Client: How does a small helical protein grip a surface made largely of amides, acids and loop backbone? Those groups are already well served by water.

Consultant: It must replace that water with well-placed polar partners and cover the few nonpolar patches. That is the problem at this site on dihydrofolate reductase. Every structure and outcome here is a computational prediction, and none comes from an assay.

Client: The target sequence is MQRKMILAMDLDGCIGKDDGLPWRLRADMLRFKRLTIGDGNNAVLMGRTTWESLPEAYRPLENRLNIVVSRNQEYALQEANVSSSIENGLFIAEENQSDICWIIGGANVYEQCRELVDEIHVTMVQTNQSGEIRVGLFSENDWEKEIVETVPSDDKNEHETTYVILRRKS

The starting minibinder is SSEENKQIIKQLKRNLKRIMKRIKIFMKDPDDPENRRKIKKFKDKGEKILKKILERSGNGRSPEIKKLAKEFKKLLKQ

Structure prediction before any mutation:
């Protein structure tokens, strides 16, 4: 099973704010869906806050094994798989024969998984100071960078974005 | 623990049902080479999941597990 991370971040490492995403990026949302679904045998792993931020129409994320990490032993869901830890969440994905487990947030989950993933799919949003929720930047000393595409801003994409794949150097 | 094992079995059953739905979708156009590849892949994945369900159940089978196994095996023959 491969382990991959996917996120959108601004130039300062912002991934969100208290009310959700600081931007609307239709191209990024479509890419997220396409990449995380793949052939339809992937898992998505997220924290409780990220799960609860999804609109009800998108819970669970369709055609993907949904795994929600919560340290609260009483937290239970009907439509998703609750795990007490990231490690146990990855085990659930492996036991379910997932091709890829996609790490999809939030900030604490991203930071805990930095050393666990093979690839990071980053949408670099060409703005800054977008909100309070941040992750550390990715050093070019640790990651080989492939620039895949740039999407200009328009009526459905508030900012220009650059889609980048990071692969661990070693 | 017995409670952790029950949760794992529940998760495996849910995913096997999802895999079966995906196979049925690809079987709508089985002559497409990409769909043939996906059908084979998902059948192989589903067989491994069913094996894990049966192993974790310790050969004791609820009526639900027996029904699910029968439904999946029928799908494999299509």
């Amino acid at each position: 099973m491969q382990r991959k991370m996917i996120l959108a971040m601004d130039l300062d490492g912002c991934i969100g704010k208290d009310d959700g995403l600081p931007w609307r990026l239709r191209a990024d949302m479509l890419r997220f869906k396409r990449l995380t679904i793949g052939d339809g045998n992937n898992a998505v792993l997220m924290g409780r806050t990220t799960w609860e931020s999804l609109p009800e129409a998108y819970r669970p994320l369709e055609n993907r094994l949904n795994i929600v990490v919560s340290r609260n032993q009483e937290y239970a869901l009907q439509e998703a798989n609750v795990s007490s830890s990231i490690e146990n969440g990855l085990f659930i994905a492996e036991e379910n024969q997932s091709d890829i487990c996609w790490i999809i947030g939030g900030a604490n989950v991203y930071e805990q998984c930095r050393e666990l993933v093979d690839e990071i799919h980053v949408t670099m949003v060409q703005t800054n100071q977008s909100g309070e929720i941040r992750v550390g930047l990715f050093s070019e000393n640790d990651w080989e960078k492939e620039i895949v595409e740039t999407v200009p801003s328009d009526d459905k994409n508030e900012h220009e974005t650059t889609y980048v794949i990071l692969r661990r150097k070693s | 623990s017995s409670e952790e094992n029950k949760q794992i079995i529940k998760q495996l059953k849910r995913n096997l049902k999802r895999i079966m739905k995906r196979i049925k979708i690809f079987m709508k156009d089985p002559d497409d080479p990409e769909n043939r590849r996906k059908i084979k892949k998902f059948k192989d994945k589903g067989e491994k999941i069913l094996k894990k369900i049966l192993e974790r159940s310790g050969n004791g089978r609820s009526p639900e597990i027996k029904k699910l196994a029968k439904e999946f095996k029928k799908l494999l023959k299509q």

Consultant: Binder helix 1 faces target Q78, N81 and N96, while helix 2 faces target D39, E95, Q97 and D99. Each round is compared with the incumbent, the best design so far.

Client: Is L12H+R14Q+R56K worth synthesizing for tighter binding?

Consultant: No, it is predicted to bind worse. Originally, binder L12 rests against target N96, R14 hydrogen-bonds to target N81 and the Q78 and A80 backbone, and R56 forms a salt bridge with target E95. The variant has no reliable placement, and the blame cannot be divided.

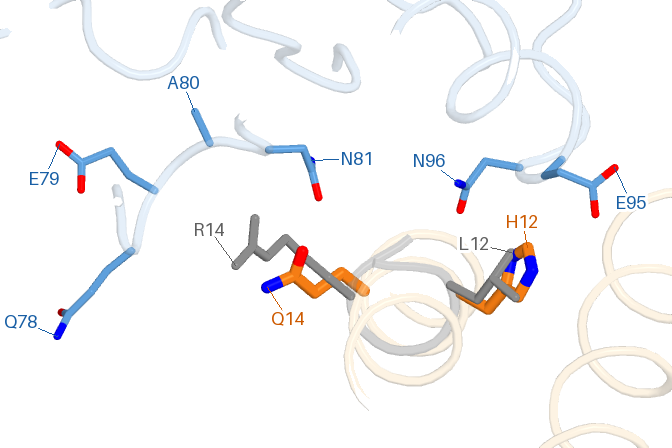
R14Q and L12H near target Q78, A80, N81 and N96, with old side chains gray, new ones orange and target residues blue. In every panel, a dashed line is a polar contact in that particular model; the text follows the consensus of the predictions, so the two can differ.

Client: In which direction does L12Y+F26W+E47K push binding?

Consultant: Downward, in the prediction. Besides changing the leucine against target N96, it alters binder F26, which grazes target D39, and E47, which has no lasting contact. The modelled complex becomes uncertain, leaving no new contacts to interpret.

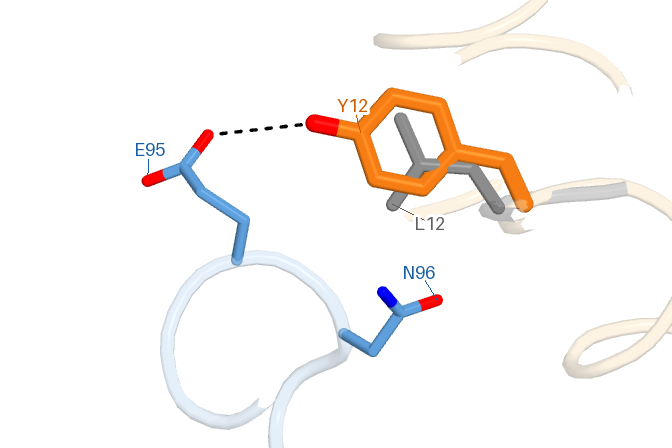
L12Y beside target E95 and N96.

Client: Tell me what F26W alone does to affinity.

Consultant: It leaves predicted affinity about unchanged, so the incumbent stays. Tryptophan only brushes target D39, as phenylalanine does, although binder R22 gains a hydrogen bond to target N63. This suggests the previous loss involves L12Y or E47K.

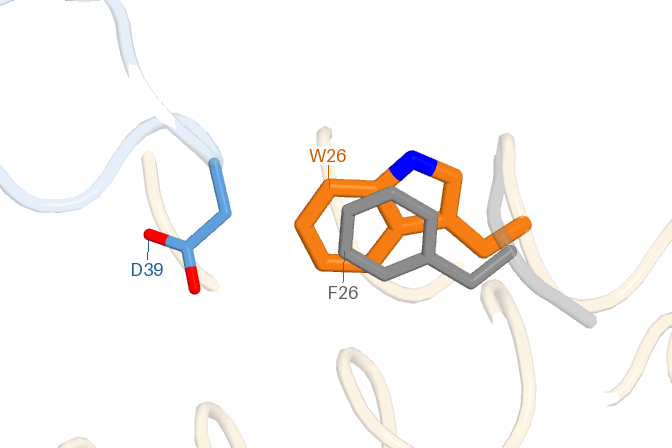
F26W near target D39.

Client: Is F42H worth making?

Consultant: Yes, it likely binds better, by prediction, and becomes the incumbent. In helix 2, phenylalanine lies against target D39, G40 and N41. Histidine keeps the N41 contact and hydrogen-bonds to the D39 backbone, while binder R22 settles against target N63 and K45 against target N41. A ring with a hydrogen-bonding edge plausibly suits this polar loop better.

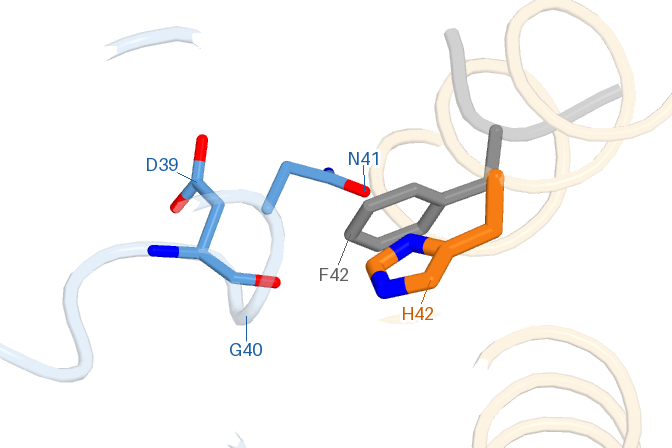
F42H beside target D39, G40 and N41.

Client: Which way does L12S move binding?

Consultant: Sharply downward, as computed. The binder's leucine covers target N96, and with serine no dependable binding arrangement emerges. Leucine's size and nonpolar shape may help seat helix 1.

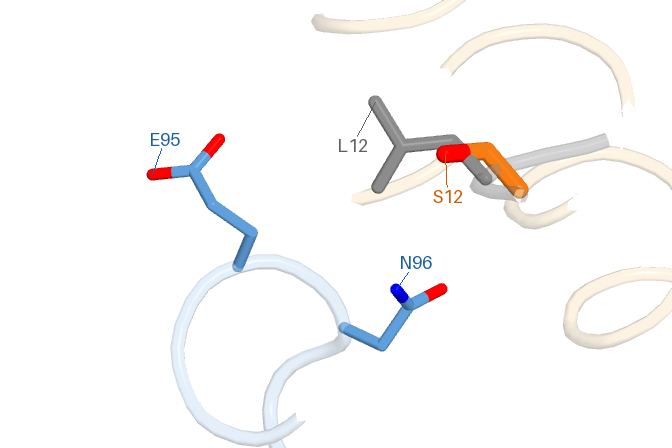
L12S near target E95 and N96.

Client: What does Q11D+R18K+K48H do to affinity?

Consultant: It greatly lowers predicted affinity. In the incumbent, binder Q11 touches target N81 and I92, R18 bonds to the target's G40 backbone and leans on R64, and K48 lies along target Q97. All the replacements shorten the reach, which might matter, but the variant's position is too uncertain to tell.

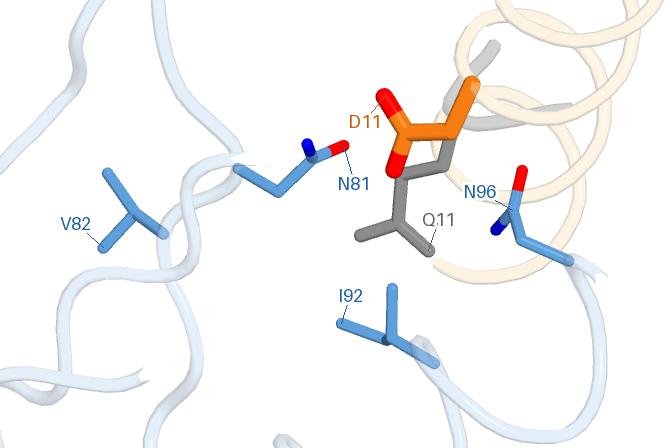
Q11D near target N81, V82, I92 and N96.

Client: Would N15Q be worth synthesizing?

Consultant: No, it is expected to bind far worse. Binder N15 nestles against target L65 and N96, hydrogen-bonding to both the backbone and side chain of N96. Glutamine offers the same amide one carbon farther out, yet the model finds no convincing fit. I infer that length is critical here.

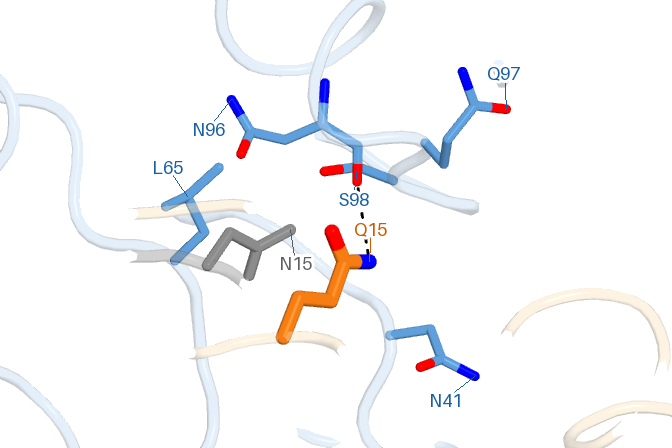
N15Q near target N41, L65 and N96.

Client: In which direction does K41M push binding?

Consultant: Downward, according to the model. Binder K41 forms salt bridges with target D39 and D99, whereas methionine merely touches D39. Binder R14 trades the target's Q78 backbone for that of A80, R22 loses its bond to the D39 backbone, and H42 leaves target N41. These acids appear to want a positive partner.

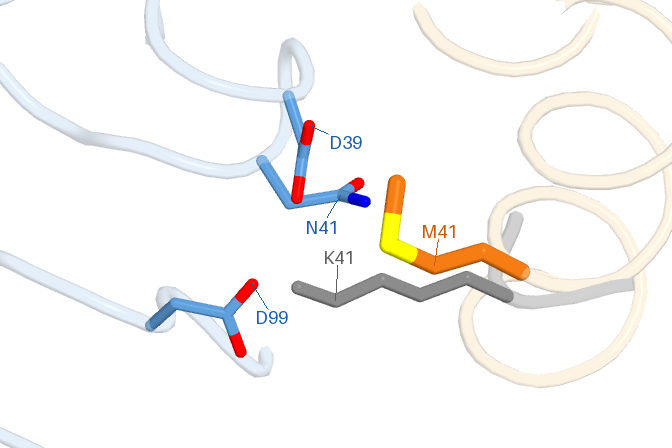
K41M beside target D39, N41 and D99.

Client: Tell me what R56L does to affinity.

Consultant: It lowers the computed affinity. Arginine in helix 2 pairs with target E95, while leucine makes no persistent contact. Binder R14 also loses its bond to the target's Q78 backbone. Leucine probably lacks both the reach and the charge needed.

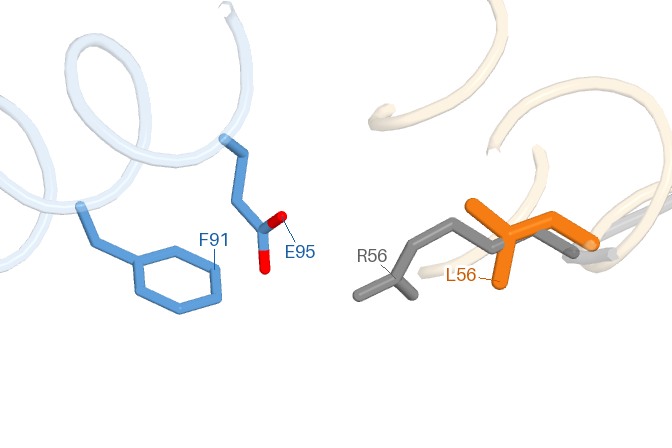
R56L near target F91 and E95.

Client: Is I19F+R22Q+K38L worth making?

Consultant: Yes, it is predicted to bind far better, and becomes the incumbent, with H42 retained. Binder I19 has no stable contact, but F19 reaches target N41. R22 bonds to target N63 and the D39 backbone, whereas Q22 sits against target G40 and bonds to its backbone. K38 hardly meets target D39, while L38 rests against it.

Elsewhere, binder R14 gains a bond to the target's A80 backbone and K41 closes on D39, though N15 loses its bond to the N96 side chain and H42 its N41 contact. A snugger fit around the target's D39 to N41 loop may explain the gain, but no replacement can be credited individually.

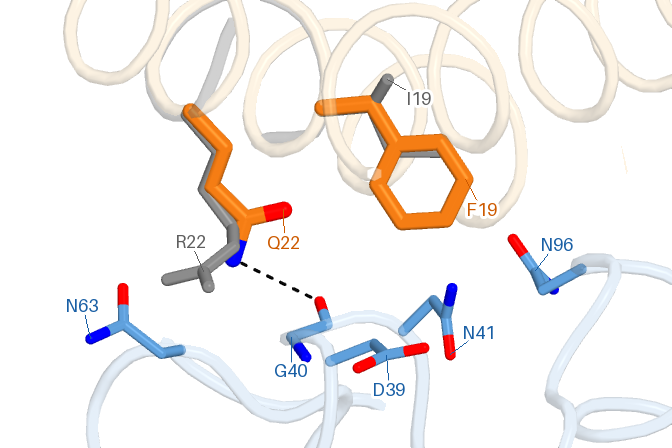
R22Q and I19F near target D39, G40, N41 and N63.

Client: Which way does L38H+K45L+K52R move binding?

Consultant: Steeply downward, in the prediction. Binder L38 covers target D39, and K52 pairs with target E95. K45 touches target N41 and Q97, bonds to the Q97 backbone and pairs with D99. Leucine cannot supply those polar bonds, making K45L a suspect, but it is not isolated and the variant has no trustworthy placement.

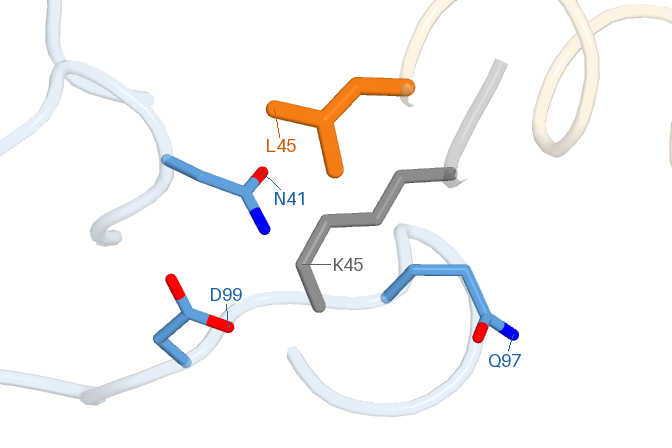
K45L near target N41, Q97 and D99.

Client: What does R14I do to affinity?

Consultant: It lowers predicted affinity. The binder's arginine hydrogen-bonds to target N81 and the Q78 and A80 backbone, while isoleucine holds no regular contact. This loop seems to need a long side chain that donates hydrogen bonds.

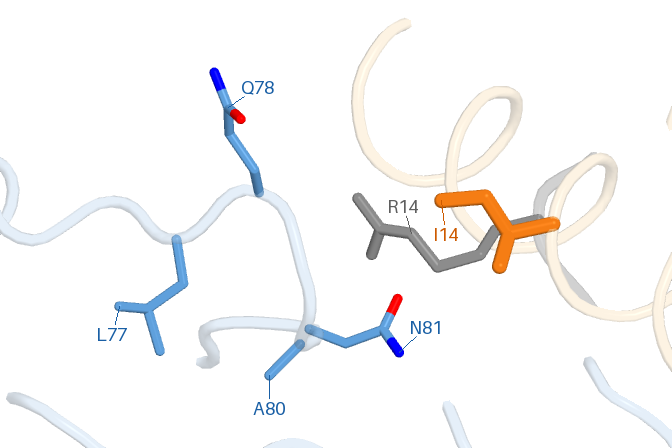
R14I near target L77, Q78, A80 and N81.

Client: Is N15K+R37H+K52R worth synthesizing?

Consultant: No, it is predicted to bind far worse. It changes binder N15, fitted against target L65 and N96, along with R37 and K52, which pair with target D39 and E95 respectively. The model cannot settle on a complex. A longer residue at 15 echoes N15Q, though the other replacements may contribute.

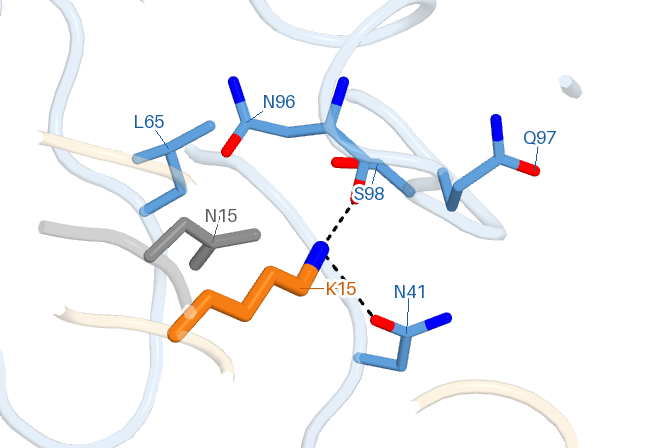
N15K near target L65, N96 and Q97.

Client: In which direction does I8M+Q11E+L12I push binding?

Consultant: Strongly downward, as modelled. In helix 1, M8 extends isoleucine's contact with target F91 to I92 and E95, and R18 gains contact with target N63. However, E11 keeps target N81 but loses I92, and I12 only skims N96. Binder R14 loses its bond to the target's A80 backbone, and Q22 no longer lies against G40. The losses apparently outweigh the gains, with no single culprit established.

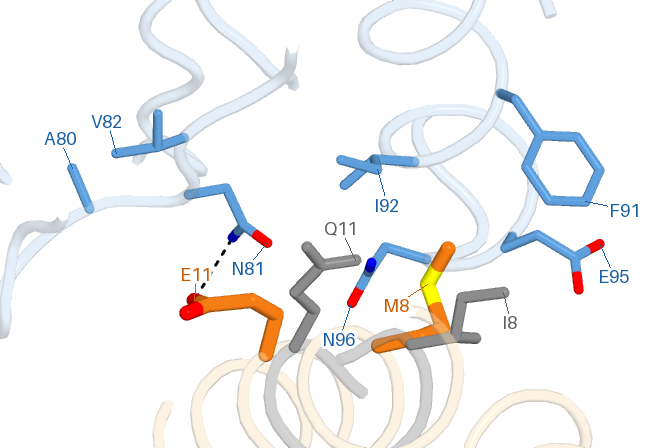
Q11E and I8M near target N81, F91, I92 and E95.

Client: Tell me what L12S does to affinity in this incumbent.

Consultant: It greatly lowers predicted affinity again. This time the contacts can be read: serine scarcely reaches target N96, which leucine covers. Histidine, tyrosine and isoleucine at binder position 12 also appear only in losing variants, albeit with other replacements, so leucine's particular shape may matter as well as its bulk.

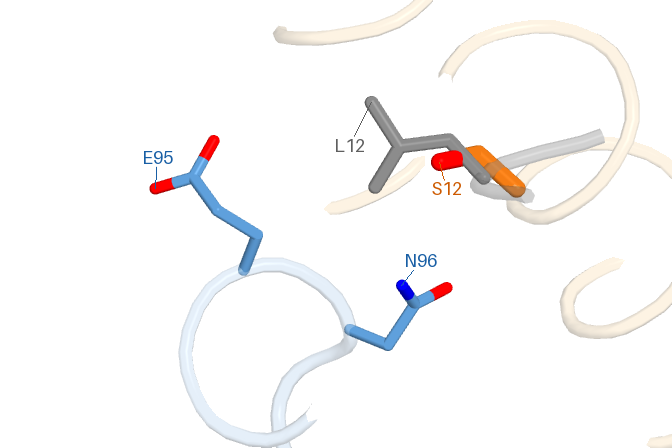
L12S beside target E95 and N96.

Client: Which design comes out best overall?

Consultant: The one carrying I19F+R22Q+K38L+F42H. It is predicted to bind far better than the start, with a confidently modelled interface.

Its sequence is SSEENKQIIKQLKRNLKRFMKQIKIFMKDPDDPENRRLIKKHKDKGEKILKKILERSGNGRSPEIKKLAKEFKKLLKQ

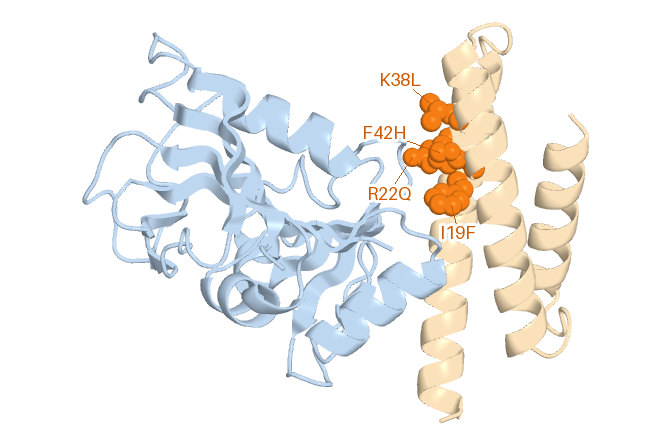
The whole final complex, with the target pale blue, the binder pale orange and side chains that differ from the start as orange spheres.

Client: So what does this target want from a binder?

Consultant: On binder helix 1, the predictions favor leucine at 12 and the short amide of asparagine at 15, both against target N96, plus arginine at 14 for the target's Q78 to N81 stretch. On helix 2, they favor positive side chains: K41 for target D39 and D99, and R56 for target E95. Binder R37, K45 and K52 also pair with these acids, though their individual importance is unresolved.

Around the target's D39 to N41 loop, the predictions favor a hydrogen-bonding histidine at binder position 42, with F19, Q22 and L38 as a set. They argue against shrinking L12, lengthening N15, or exchanging R14, K41 or R56 for nonpolar residues. Nonpolar bulk seems most useful where it adds contact while leaving the charge pairs intact.